Q: The target is the bacterial ribosomal silencing factor RsfS: MTNSPAVPESIKIVIDTLKDKKVENLVVLDVTGLVPYTDYFIIGSGNSSTHVQTLADSVAKLIKIPNVGGVRIESDQSANWILIDGGDFVLHMFQPKARKFYNLEDLWEDAKTVEV

The starting antibody Fv is: VH: EVQLVESGGGLVQPGGSLRLSCAASGFKFFRFYMNWVRQAPGKGLEWVGEIQNEFFDYTTHYAESVKGRFTISRDDSKNSLYLQMNSLKTEDTAVYYCARRAPPPLAPALPNNKDGPWGQGTTVTVSS VL: DIVMTQTPLSLSVTPGQPASISCKSSQSLLGLLGFNALNWVLQKPGQSPQRLIYEATNRASGVPDRFSGSGSGTDFTLKISRVEAEDVGVYYCMQDYSLLTFGQGTKLEIK

Modelled complex:
């Protein structure tokens, strides 16, 4: 607690849930002031399409996103990359091959990394 | 700065072939889907086709008017996009442009997704 | 395939008067984070196309603030608050949600 970044409790709960579900290589970026649509990117990996889907579903349930397709969740057919708009954050959940290929963290070098 | 430069246009007879090139710079070309767009004289803009990135095995899609005659390819090591045009017809006469499109998963994550340049185009004339 | 329909196809405007162009898509262009995959492109006489508006409402770099975009989902509008002589050309809406497709174009002329 004493050295936690000053993130909202809702962000902390998402982080803890992902860790509990064995997310791999979790990275949290503070993008406040860098983009107009969110404050944090939460970036992690699952070791299979099923694991990626489970991680994403757990977060969607926490933030009570309706199970309707489209606006709040975007995914490819094989769950190589799932995005969730959480309002205060955007979740990016990848399979390892897709994460390495896109290397999203390089695009956001100016963002502050939150220790997790 | 993002730049796209088309080349390889020229005059060719009906039934002939021509290969267009598009040189890209200023962005991570290998991540993007790449497109060819054309404009016949006095007409509007018309999509020709798209090639996806390596992650999706360079899958291609074509407008019906060019299927079987045109082939899109890319060389990520050279940041280059190509259009091989065979069995050319007079209706293929146009200025040809290349354009990028961010894959849907990548688009929301781009820090400057607003940048999508148009090059000067390259002119293809198919005439007897 | 997503079909884009522009109205009007031709517009004649006295300098200083406003102009409005409508674009409708055959399916929703609303994507993640509330962004619409809708662009407005201007082609001036003898020039290559240039992007005016991206994500339905955002002006591209160097575009004057008299240009504004609005709308969401399937219905979009480009407005020019005061038309100037340099605004002559053909305006296209373009979607980049799935492949690229274009409206028919709207030719803007000065009276």

Where do they meet?

A: Heavy CDR-H1 and CDR-H2 meet a target helix bearing Phe101 and Tyr102. CDR-H3 covers target Trp81, Leu83, Leu104, Leu107 and Trp108, while light CDR-L1 lies against neighboring strands and the Tyr37 loop. Numbering is sequential along each chain. All structures and binding effects here come from computation, not measurement.

Q: Would heavy Asn53→Lys with light Leu32→Tyr leave binding unaffected?

A: No, predicted binding drops sharply. Originally, heavy Asn53 touches target Phe101 and hydrogen-bonds to Tyr102, while light Leu32 lies against target Arg72 through Glu74 and Leu83. Neither replacement can be placed reliably, and this variant cannot separate their effects. Both are discarded.

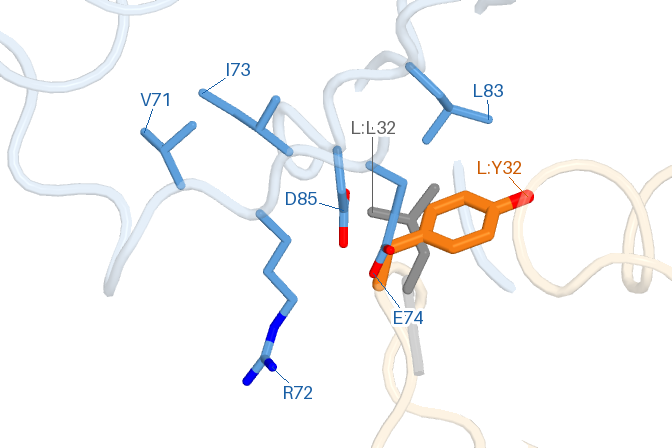
Light Leu32→Tyr near target Arg72, Glu74 and Leu83, with the old side chain gray, the new one orange and target residues blue. Each close-up shows one of several predicted models, with close polar atoms joined by dashes; the description keeps to bonds found in a majority of the models.

Q: In which direction does heavy Pro105→Leu push binding?

A: Strongly upward in the prediction, making this the best design so far. Proline at this CDR-H3 position touches only target Trp81; leucine also reaches Glu74 and Asp76, although light Leu32 loses target Arg72. The longer side chain probably covers the surface around the tryptophan better.

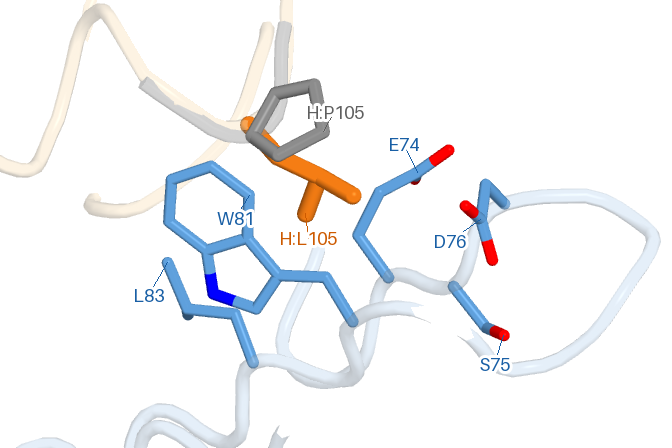
Heavy Pro105→Leu beside target Glu74, Asp76 and Trp81.

Q: Heavy Leu106→Trp: good idea or bad idea?

A: Bad idea; modelled binding drops, so leucine stays. Tryptophan keeps target Trp81 and adds Tyr102 and Leu107, but heavy Pro108 loses target Leu83, and a hydrogen bond from heavy Arg31 shifts along the target backbone from Asn103 to Phe101. The bulky ring may unsettle its neighbors.

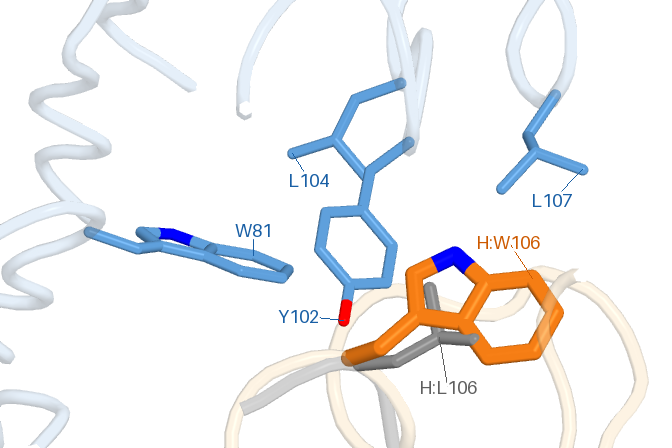
Heavy Leu106→Trp among target Trp81, Tyr102 and Leu107.

Q: Does light Leu30→Gln tend to improve or spoil binding?

A: It is predicted to do neither, and is not kept. This CDR-L1 leucine touches target Gly70, whereas glutamine finds no lasting partner, suggesting that the contact contributes little.

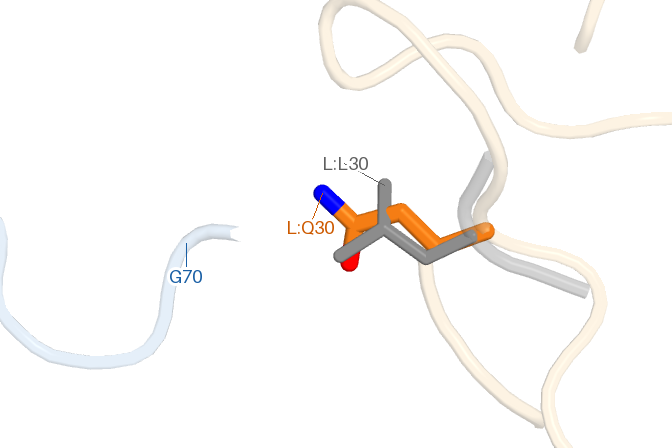
Light Leu30→Gln near target Gly70.

Q: Is light Leu32→Ile a downgrade from the best design so far?

A: No, a predicted upgrade, and it carries forward. Isoleucine retains target Val71, Glu74 and Leu83 and adds Arg72, Ile73, Ile84 and Asp85. Heavy Ala109 gains target Trp81, while heavy Arg31 loses its hydrogen bond to target Asn103. A side chain branching close to the backbone may fit these strands better.

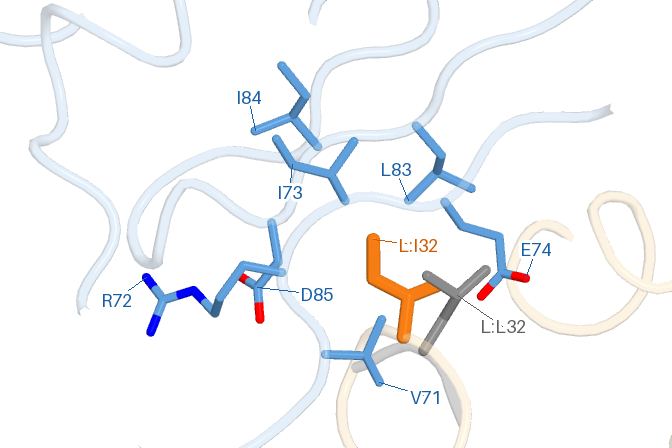
Light Leu32→Ile against target Val71 through Glu74 and Leu83 through Asp85.

Q: Is it true that heavy Leu110→Phe would leave binding unaffected?

A: No, computed binding falls, so leucine remains. It only grazes target Leu107 and Trp108, but phenylalanine makes no stable contact. Heavy Ala109, heavy Pro111 and light Ile32 also lose target Trp81, Leu107 and Ile84, respectively, so the ring may disturb how CDR-H3 sits.

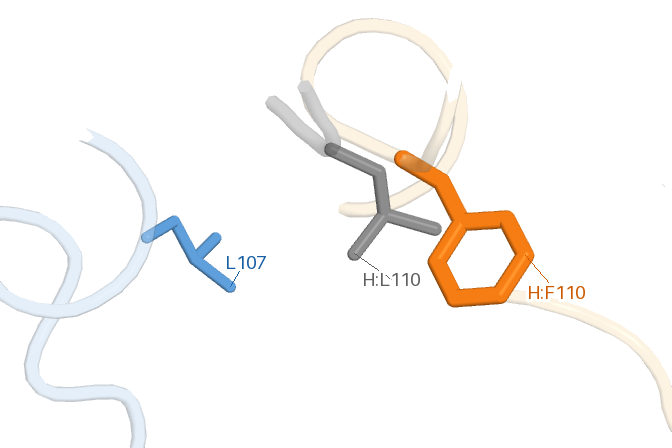
Heavy Leu110→Phe near target Leu107.

Q: Which way does heavy Asn53→Trp move binding?

A: Steeply downward in the prediction; asparagine stays. Tryptophan still touches target Phe101 and Tyr102, but the hydrogen bond to Tyr102 disappears, and light Ile32 loses target Ile84. This CDR-H2 position seems to need a compact polar partner for the tyrosine.

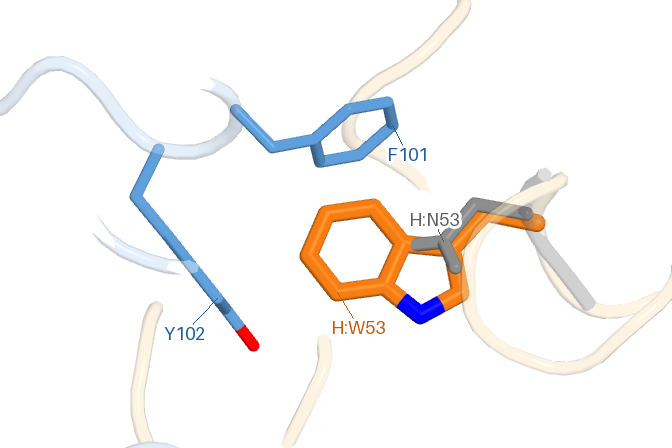
Heavy Asn53→Trp beside target Phe101 and Tyr102.

Q: Heavy Arg31→Asn: good or bad for binding?

A: Neither, really. Predicted binding holds steady, and arginine is retained. From CDR-H1, it hydrogen-bonds to the target Tyr102 backbone, touches Tyr102 and Leu107, and forms a salt bridge with Asp106. Asparagine merely rests against Tyr102, but heavy Lys28 takes over target Asp106 and Leu107, which may compensate.

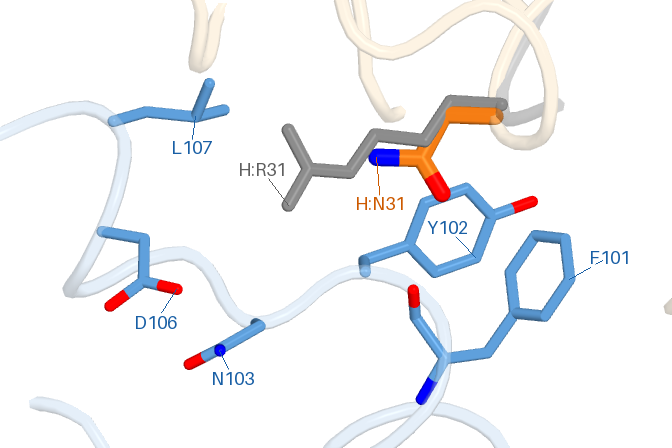
Heavy Arg31→Asn near target Tyr102, Asp106 and Leu107.

Q: Would light Leu33→Asn improve or spoil binding?

A: It is expected to spoil it badly, and is dropped. This CDR-L1 leucine spans target Tyr37, Asp85 and Val90; asparagine keeps only Tyr37. Light Leu30 gains target Gly70, but heavy Ala109 loses target Trp81. A polar amide probably suits this largely hydrophobic patch poorly.

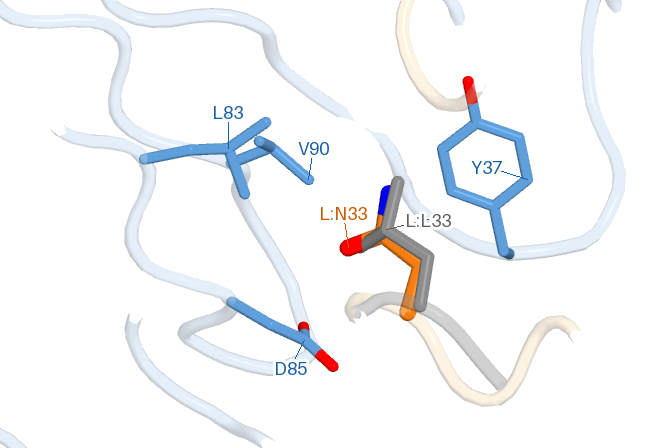
Light Leu33→Asn among target Tyr37, Asp85 and Val90.

Q: Should heavy Phe56→Asn with light Gly31→Arg be considered a downgrade?

A: No, a computed upgrade, and both join the best design so far. Light Gly31 only skims target Val71 and Glu74, whereas arginine forms a salt bridge with Glu74. Light Ile32 adds a backbone hydrogen bond to that glutamate, and light Leu30 gains target Val71. Heavy Phe56 in CDR-H2 brushes target Asp76 and Tyr102, its replacement only Tyr102. The charge pairing is a plausible explanation, but neither substitution is tested alone.

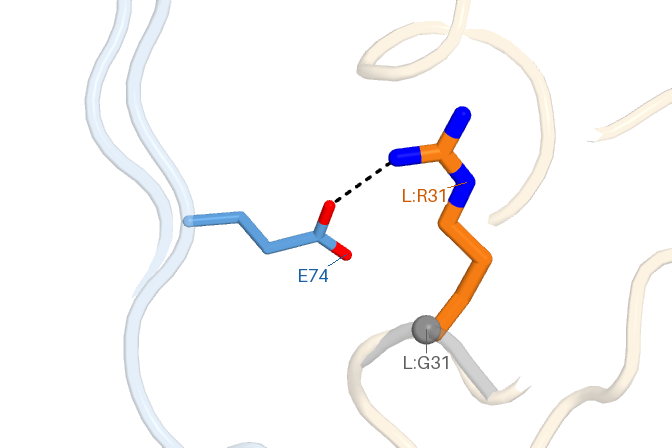
Light Gly31→Arg beside target Glu74.

Q: Would light Ile32→Val leave binding unaffected?

A: Yes, essentially, according to the prediction; isoleucine stays. Valine gives up target Ile73, Ile84 and Asp85 but retains Val71, Arg72, Glu74, Leu83 and the backbone hydrogen bond. Their shared branching may matter more than reach.

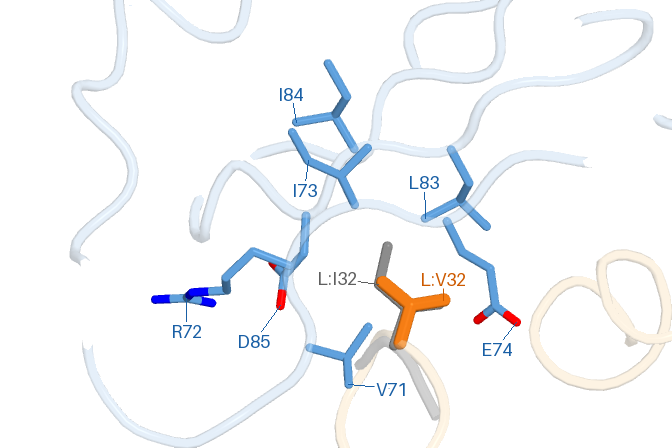
Light Ile32→Val near target Val71, Glu74 and Leu83.

Q: In which direction do light Leu30→Gly and light Ile32→Thr together push binding?

A: Nowhere; modelled binding stays about level, and neither is adopted. Glycine has only a faint trace of leucine's contact with target Val71. Threonine, branched like isoleucine, loses target Ile84 and Asp85 but keeps the backbone hydrogen bond to Glu74 and adds one through its side chain. Gains and losses may cancel.

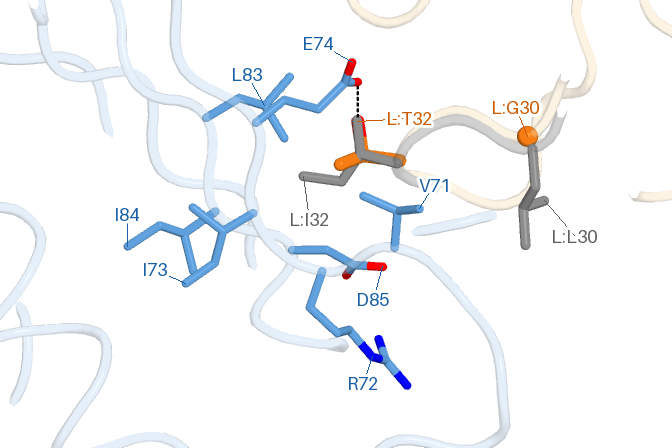
Light Leu30→Gly and Ile32→Thr near target Val71, Glu74 and Leu83.

Q: Heavy Ala109→Glu: good idea or bad?

A: Bad; predicted affinity falls, so alanine remains. Glutamate keeps the backbone hydrogen bond to target Trp108 but trades Trp81 and Leu104 for contact and a hydrogen bond with His92. Heavy Pro108 also loses target Leu83. Placing a charge in these hydrophobic surroundings probably costs more than the new bond returns.

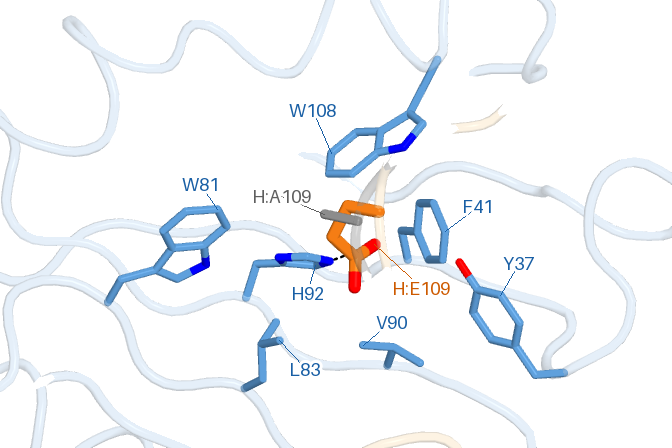
Heavy Ala109→Glu among target Trp81, His92 and Trp108.

Q: Does heavy Pro103→Tyr tend to improve or spoil binding?

A: It is predicted to spoil it, so proline stays. Proline scarcely reaches target Tyr102, while tyrosine rests on Trp81. The contacts do not explain the drop; proline may help shape CDR-H3.

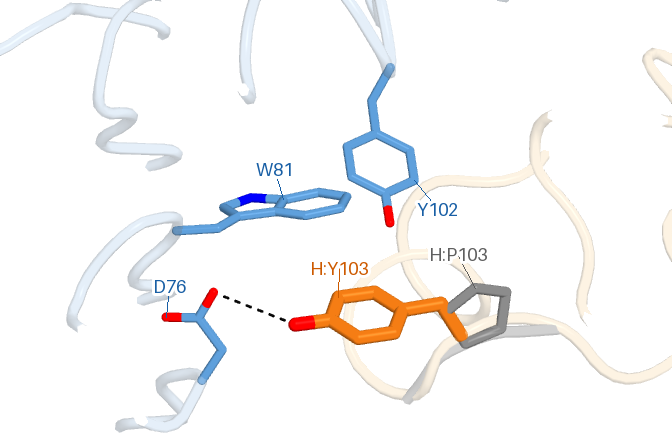
Heavy Pro103→Tyr near target Asp76, Trp81 and Tyr102.

Q: Which design ranks highest overall?

A: The one combining heavy Phe56→Asn and Pro105→Leu with light Gly31→Arg and Leu32→Ile. It is predicted to bind far better than the start, with a confidently modelled interface.

Its sequence is: VH: EVQLVESGGGLVQPGGSLRLSCAASGFKFFRFYMNWVRQAPGKGLEWVGEIQNEFNDYTTHYAESVKGRFTISRDDSKNSLYLQMNSLKTEDTAVYYCARRAPPLLAPALPNNKDGPWGQGTTVTVSS VL: DIVMTQTPLSLSVTPGQPASISCKSSQSLLRILGFNALNWVLQKPGQSPQRLIYEATNRASGVPDRFSGSGSGTDFTLKISRVEAEDVGVYYCMQDYSLLTFGQGTKLEIK

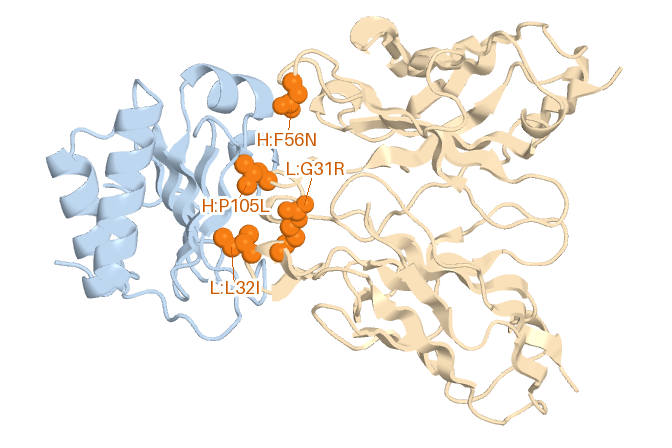
The final complex, with the target pale blue, the binder pale orange and side chains that differ from the start as orange spheres.

Q: What does this target want from a binder?

A: The predictions favor aliphatic side chains around target Trp81: leucines at heavy 105 and 106, and a small alanine at heavy 109. Backbone hydrogen bonds tie this loop to target Tyr37 and Trp108. Heavy Phe30 and Phe55 cover target Phe101, while compact heavy Asn53 hydrogen-bonds to target Tyr102.

On the light chain, they favor hydrophobic Leu33 and a residue branched near the backbone at 32. Light Arg31 pairs with target Glu74, though its benefit is seen only alongside heavy Asn56. Light 30 and heavy 31 appear more tolerant.

They disfavor large aromatics at heavy 53, 103, 106 and 110, a negative charge at heavy 109 and a small polar residue at light 33, even where the replacement adds a contact.